# Mutating a nanobody against an acyl carrier protein

The target is an acyl carrier protein from Breoghania sp., possibly one domain of a larger protein.

Target sequence: MTEYSDPIVIDEFRTLAASILHIETGTIDIDKPLNEAGMNSIEIIDFIRQVERRYNIQIQPEKLTDFTLAGIAAAVPASARG

The binder is a 118-residue nanobody, starting from: QVQLVQSGGGLVQAGGSLRLSCAASVRASSHSIVGWYRQAPGKQRELVADIILGVPNIYADSGKGRFTISRDNAKNTVYLQMNRLKPEDTAVYYCHAIEIYDIYAEAWGQGTQVTVSS

Predicted structure:
Amino acid sequence: MTEYSDPIVIDEFRTLAASILHIETGTIDIDKPLNEAGMNSIEIIDFIRQVERRYNIQIQPEKLTDFTLAGIAAAVPASARG
Amino acid sequence: QVQLVQSGGGLVQAGGSLRLSCAASVRASSHSIVGWYRQAPGKQRELVADIILGVPNIYADSGKGRFTISRDNAKNTVYLQMNRLKPEDTAVYYCHAIEIYDIYAEAWGQGTQVTVSS
């Protein structure tokens, strides 16, 4: 099994990021750092807070290696994805 | 109340290195933003680098490739490693922290002079 993120989680993350950035969902590269996609540091934390609310979790900082959609999705525990 | 205590800095010859430290007095927060800013005489304060949740986020072009931001969670300390220093890096350096998740809190460090001689 590959270590790629769950496609359903990635699609939800694209929708959330597109809402924050006010752009179309299908244009977001999941491997692009969110600051390069146009999010400032406060918006990145807002994105993470909304993810935590959606999955009723607290993301463990040691699980984050970057601020890409793929990287944040990998930090969501498999048990929370349901 | 978060208090930030800076250390490091000083006088160094061009090409040299310095490491700045910014220690938080009361707690580590996994949701904080910590940034290093600098202000040269007659110029506006500018962002040098920031780190979110222990992960570096932004490096300003002026120091990209020469400066590294990092965090030691056990010590509640954020570092700015500055290599290959140039006279243009001469400035007062400030750390800045924002805590968002519990209660919004914002703090600035006291500033430390970095002087790079040619």
């Amino acid at each position: 099994m590959t270590e790629y993120s769950d496609p359903i989680v990635i699609d939800e993350f694209r929708t959330l990021a597109a809402s924050i950035l006010h752009i179309e969902t299908g244009t977001i590269d999941i491997d692009k750092p969110l600051n390069e996609a146009g999010m400032n540091s406060i918006e990145i934390i807002d994105f993470i807070r909304q993810v935590e609310r959606r999955y009723n979790i607290q993301i463990q900082p040691e699980k984050l290696t970057d601020f890409t959609l793929a990287g944040i999705a990998a930090a969501v525990p498999a048990s929370a994805r349901g | 109340q978060v208090q930030l205590v800076q250390s490091g800095g000083g006088l160094v010859q061009a090409g040299g290195s310095l490491r700045l430290s910014c220690a938080a007095s009361v707690r580590a927060s996994s949701h904080s933003i910590v940034g290093w800013y600098r202000q040269a005489p007659g110029k506006q304060r500018e962002l040098v680098a920031d780190i979110i949740l222990g992960v570096p986020n932004i490096y300003a072009d002026s120091g990209k490739g020469r400066f590294t931001i990092s965090r030691d969670n056990a010590k509640n300390t954020v570092y700015l490693q500055m290599n290959r220093l140039k006279p243009e890096d001469t400035a007062v350096y400030y750390c800045h922290a924002i805590e968002i998740y519990d209660i919004y809190a914002e703090a600035w460090g006291q500033g430390t002079q970095v002087t790079v001689s040619s």

Numbering runs sequentially along each chain and follows no antibody scheme. All structures here are computer models, and the binding effects are predicted from their interfaces, not measured.

The site is a largely helical face of the target, where hydrophobic I42, I44 and I45 lie among polar N35 and S41 and charged R49 and E52. A neighbouring loop adds L64 and F67.

In the starting model, binder I33 in CDR1 rests against target S41, I42 and I45. In CDR2, D50 and N57 hydrogen-bond to target S41, while I52 and V55 reach target F67. CDR3 contributes I100 and Y101. This design is the first lead, and each step is compared with the current lead.

## Step 1

With H31L, I52V, V55R and Y101D, the nanobody is predicted to bind much more weakly. Binder I52 and V55 originally cover target F67, and Y101 hydrogen-bonds to target E52. The variant has no reliable pose, so the loss cannot be traced to one mutation. The starting design stays.

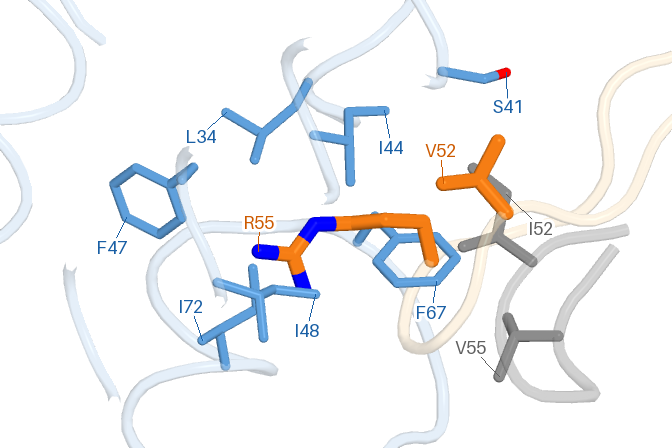
V55R and I52V overlaid on the earlier pose, with old side chains gray, new ones orange, and target residues, including S41, I44 and F67, blue. In every panel, a dashed line is a polar contact in that particular model; a bond that most other predictions lack is treated as absent in the text.

## Step 2

I52V, V55G, I100Y and Y101K give a variant predicted to bind far more weakly. Its placement is uncertain. Glycine removes the side chain that meets target L64, D66 and F67, which may contribute, but the other mutations confound that reading.

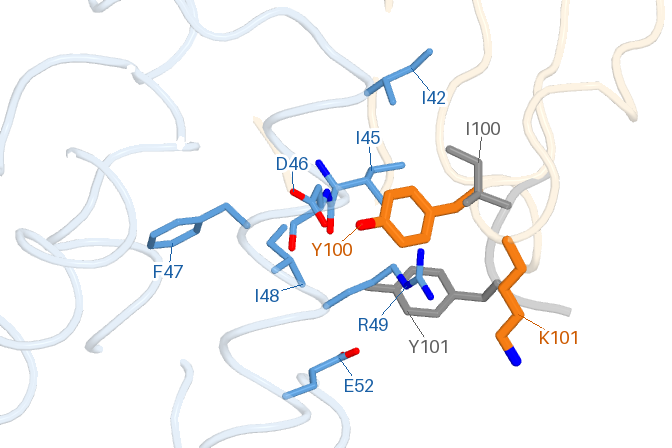
I100Y and Y101K on the earlier pose, near target I45, R49 and E52.

## Step 3

Carrying H31W and N57K, the binder is predicted to bind much more weakly. H31 has no stable contact in the current lead, whereas N57 hydrogen-bonds to target N35 and S41. A long, charged lysine may fit poorly there, though no dependable pose supports this.

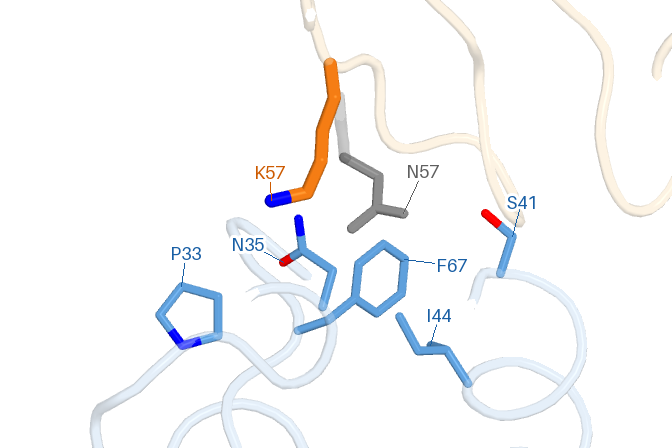
N57K beside target N35, S41 and F67.

## Step 4

Next come I52R, I58F and Y101H, and the result is predicted to bind far more weakly. No clear pose emerges. Binder I52 sits against target S41, I44, I45 and F67, so arginine plausibly buries a charge in mostly nonpolar surroundings.

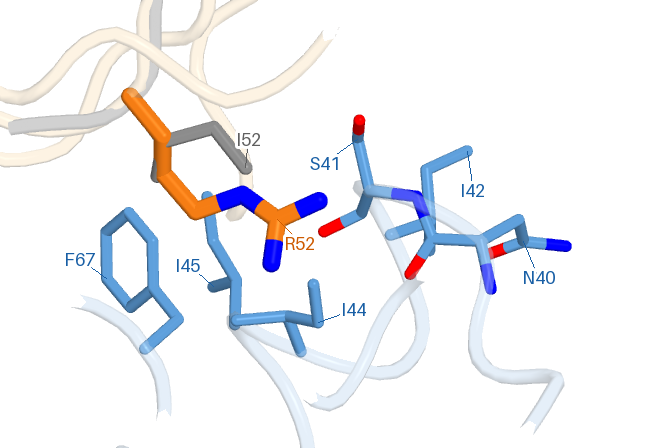
I52R on the earlier pose, among target S41, I44, I45 and F67.

## Step 5

The combination of D50E, I52F, L53Q and I100S is predicted to bind much more weakly. Glutamate could misalign the hydrogen bond to target S41, phenylalanine could crowd position 52, and serine offers target I45 little surface. Without a trustworthy pose these remain guesses, and the starting design is still the current lead.

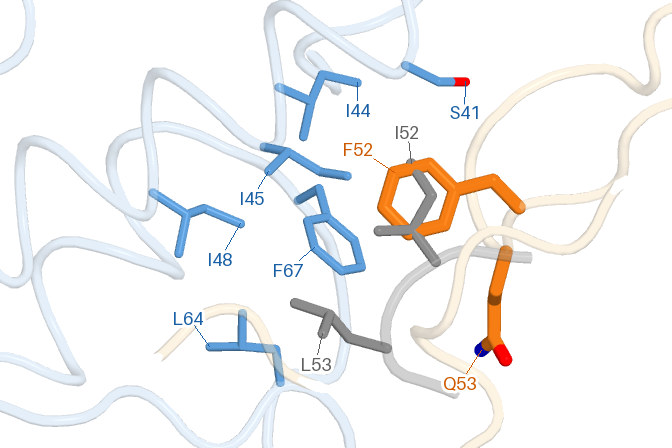
I52F and L53Q near target I45, I48, L64 and F67.

## Step 6

With S32A and I52V, the nanobody is predicted to bind more tightly. Binder S32 has no stable partner, but A32 meets target I45, a natural match for a methyl group. V52 gives up target I44 and keeps S41, I45 and F67. Small nonpolar residues appear to suit this patch, although their separate shares are unknown. Both mutations carry forward.

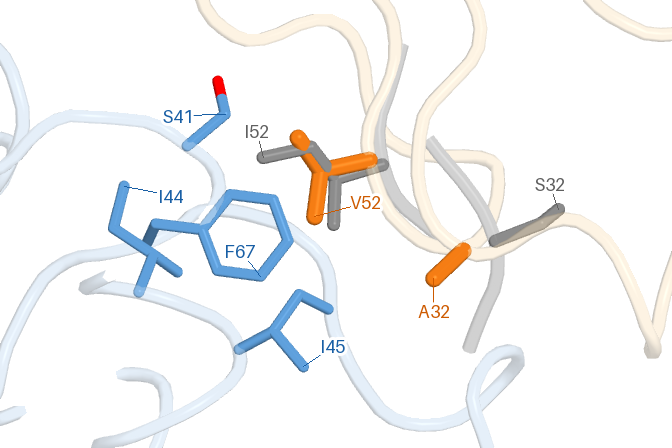
I52V and S32A with target S41, I44, I45 and F67.

## Step 7

A32M, V52W and I100V yield a design predicted to bind far more weakly. All three positions touch target I45 in the current lead. Methionine and tryptophan may overfill that space, but the variant cannot be placed reliably.

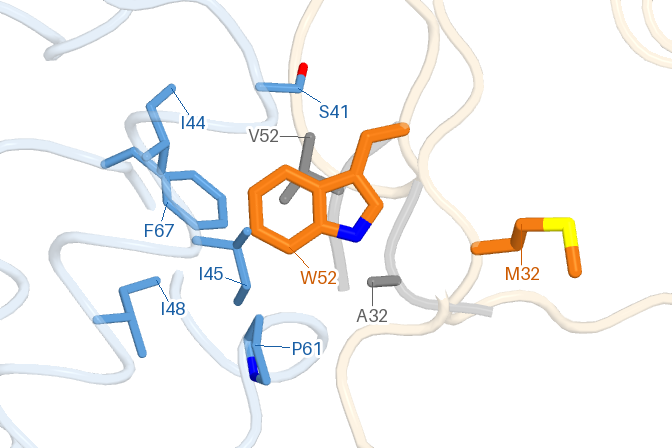
V52W and A32M around target S41, I45 and F67.

## Step 8

The reversion V52I, joined by L53V, I58L and Y101S, is predicted to bind much more weakly. Binder L53 rests on target I45 and I58 on target N35, while Y101 only grazes the surface. Altered branching may spoil the fit of CDR2, though the pose is too uncertain to tell.

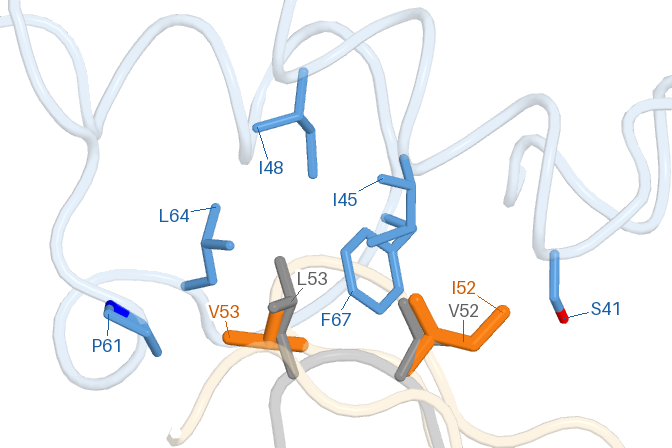
V52I and L53V on the earlier pose, by target I45, I48 and F67.

## Step 9

After A32I, I33F, D50E and L53F, the binder is predicted to bind far more weakly. Each mutation enlarges a side chain facing target S41 or I45, and no convincing pose results. Crowding is a reasonable inference. The step 6 design stays.

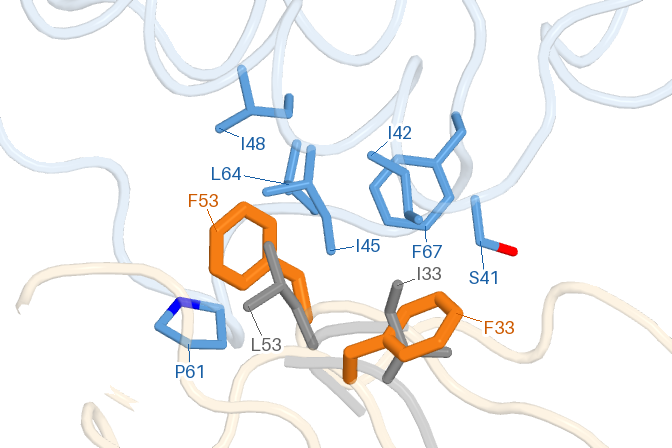
L53F and I33F with target S41, I42, I45 and F67.

## Step 10

H31L, V55R, P56L and I100Y produce a design predicted to bind more tightly, and all four carry forward.

Where V55 touched target L64 and F67, R55 hydrogen-bonds to the backbone of P61 and L64 and lies along P61, E62 and F67. Arginine's reach and donor groups suit exposed backbone carbonyls. Binder L56 meets target N35 and F67, where proline had no stable contact. Y100 keeps the contact with target I45 and the backbone hydrogen bond to R49, and adds packing against R49 and E52 and a hydrogen bond to E52. L31 stays unengaged.

Elsewhere, binder I98 gains target I42, V52 loses F67, and N57 releases N35 and S41. No single mutation can take the credit.

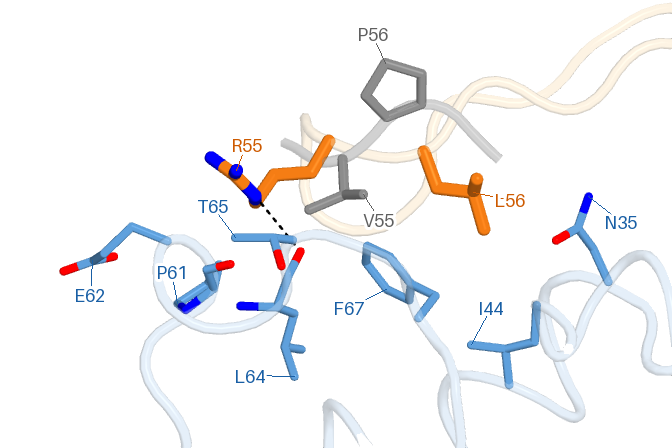
V55R and P56L beside target N35, P61, E62, L64 and F67.

## Step 11

With A28I, R55A and E106P, predicted binding is about unchanged. Binder positions 28 and 106 have no stable contact before or after. A55 loses the backbone hydrogen bonds but retains target F67, and binder I103 picks up target I42. Arginine's bonds therefore seem dispensable, or are compensated here. The current lead stays.

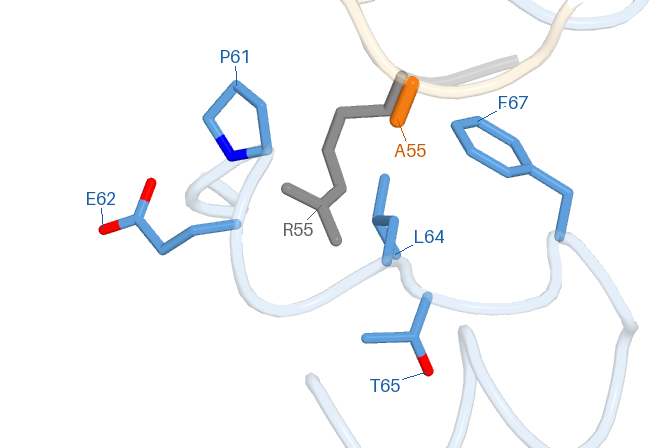
R55A near target P61, E62, L64 and F67.

## Step 12

The V52W, R55E and Y100N variant is predicted to bind much more weakly. It lacks a credible pose. Tryptophan may crowd target S41 and I45, glutamate may be repelled by target E62, and asparagine probably cannot span I45 to E52 as tyrosine does.

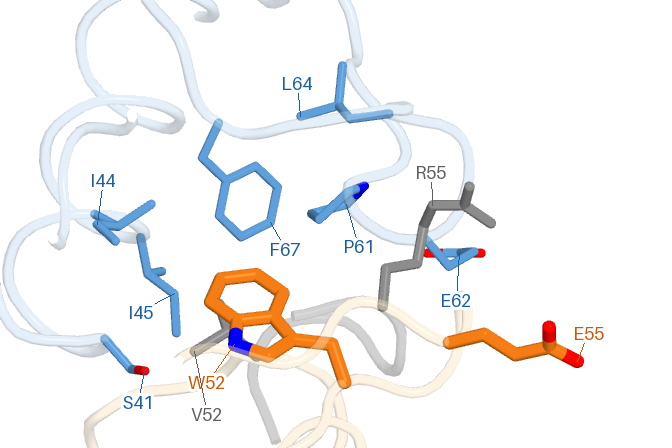
V52W and R55E with target S41, I45, E62 and F67.

## Step 13

I33T, L56V and Y100P leave the nanobody predicted to bind far more weakly. T33 keeps target I45 but loses S41 and I42, and V56 no longer reaches N35 or F67. P100 retains only the backbone hydrogen bond to target R49. CDR2 finds other contacts, including L53 on target I48, but these apparently cannot replace the lost packing.

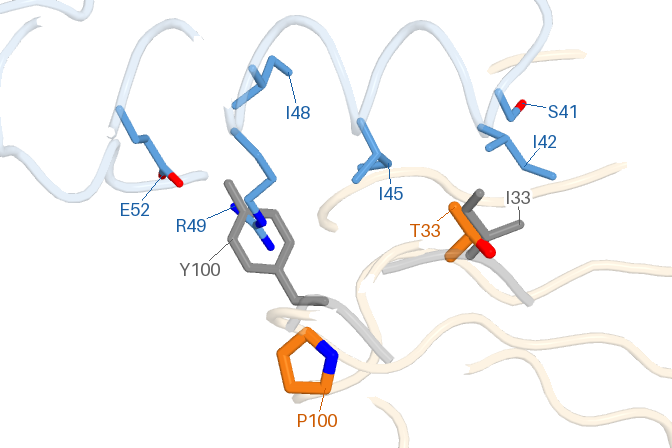
Y100P and I33T near target I42, I45, R49 and E52.

## Step 14

Adding I33V, N57L and I98V to the step 10 design gives a binder predicted to bind more tightly. V33 keeps target S41 and I45 while releasing I42. V98 still touches I42, now joined by binder I103 and E106, and position 57 stays unengaged. The smaller valines may let CDR3 settle around I42, though no mutation is tested alone. This becomes the current lead.

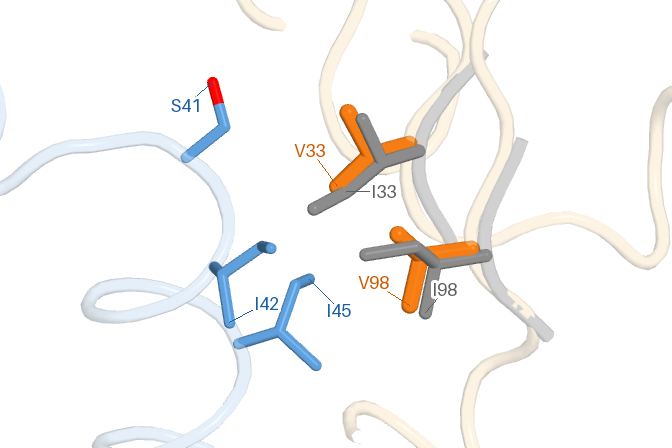
I33V and I98V against target S41, I42 and I45.

## Step 15

With D50R, L56R, I58V and V98I, the design is predicted to bind much more weakly. Bulky cations replace both a hydrogen-bond partner of target S41 and the leucine covering target N35 and F67. Either could be disruptive, but the pose is unresolved.

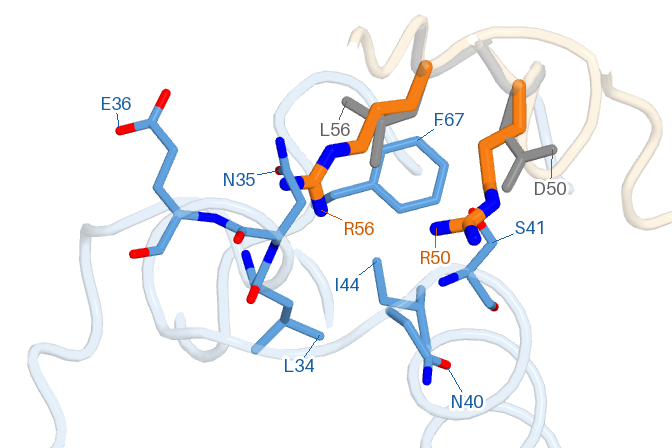
L56R and D50R on the earlier pose, near target N35, S41 and F67.

## Step 16

A32L, R55S and Y100S make a variant predicted to bind far more weakly. L32 still meets target I45, but S55 keeps only a hydrogen bond to the P61 backbone, and S100 holds none of tyrosine's contacts. Binder I103 also leaves target I42, I45 and D46. Since step 11 tolerates a small residue at 55, the loss of CDR3 packing seems the likelier cause.

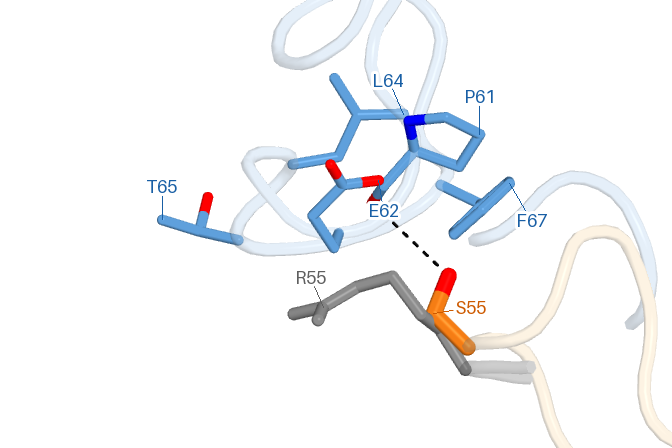
R55S beside target P61, E62, L64 and F67.

## Step 17

E99I and Y101E leave predicted binding about the same. Binder position 99 has no stable contact in either form, and 101 only brushes target R49. Binder I103 gains a contact with R49 without evident benefit. Neither mutation is kept.

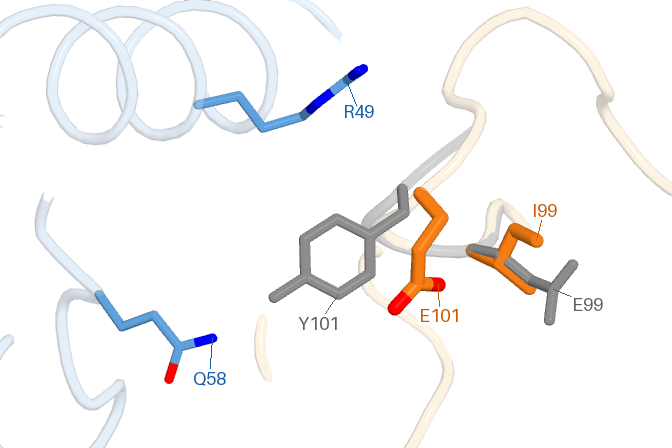
Y101E and E99I with target R49 and Q58.

## Step 18

The Y101D, A105S and E106T variant is predicted to bind about as tightly as the current lead, which is retained. D101 skims target R49, and position 105 stays unengaged. T106 loses target I42 while binder I103 gains R49, suggesting that these edge contacts are minor or offset each other.

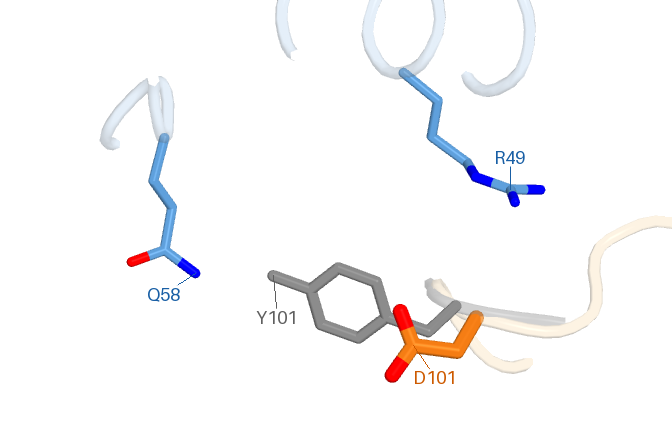
Y101D near target R49 and Q58.

## The resulting design

The best design comes from step 14 and is predicted to bind far more tightly than the start. It carries H31L, S32A, I33V, I52V, V55R, P56L, N57L, I98V and I100Y.

Final sequence: QVQLVQSGGGLVQAGGSLRLSCAASVRASSLAVVGWYRQAPGKQRELVADIVLGRLLIYADSGKGRFTISRDNAKNTVYLQMNRLKPEDTAVYYCHAVEYYDIYAEAWGQGTQVTVSS

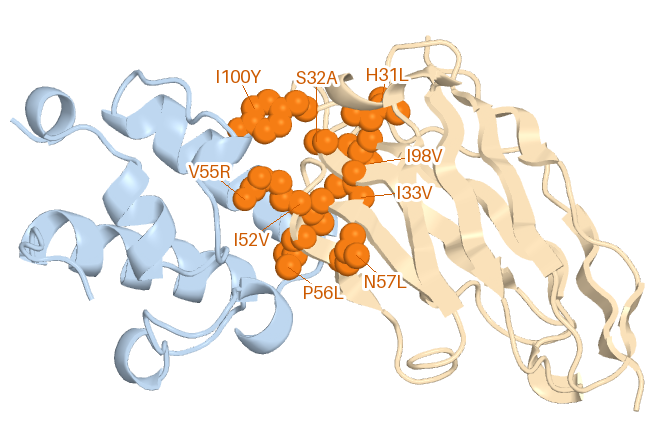
The final complex, with the target pale blue, the binder pale orange, and side chains that differ from the start as orange spheres.

## What this target wants

The predictions favor compact nonpolar side chains around target S41, I42 and I45: binder A32, V33, V52 and V98, supported by L53 and I103, with D50 hydrogen-bonding to S41. Around that core they favor longer reach, with leucine at 56 covering target N35 and F67, and tyrosine at 100 spanning target I45, R49 and E52. Arginine at 55 fits the target loop, although alanine is tolerated. Binder positions 99, 101, 105 and 106 accept changes in the final background.

Because the mutations come in groups, the warnings are inferences. The models disfavor combinations that put bulk at 32, 33 or 52, a longer side chain at 50, an acid at 55, or a short or charged residue at 56, as well as those that shrink the tyrosine at 100.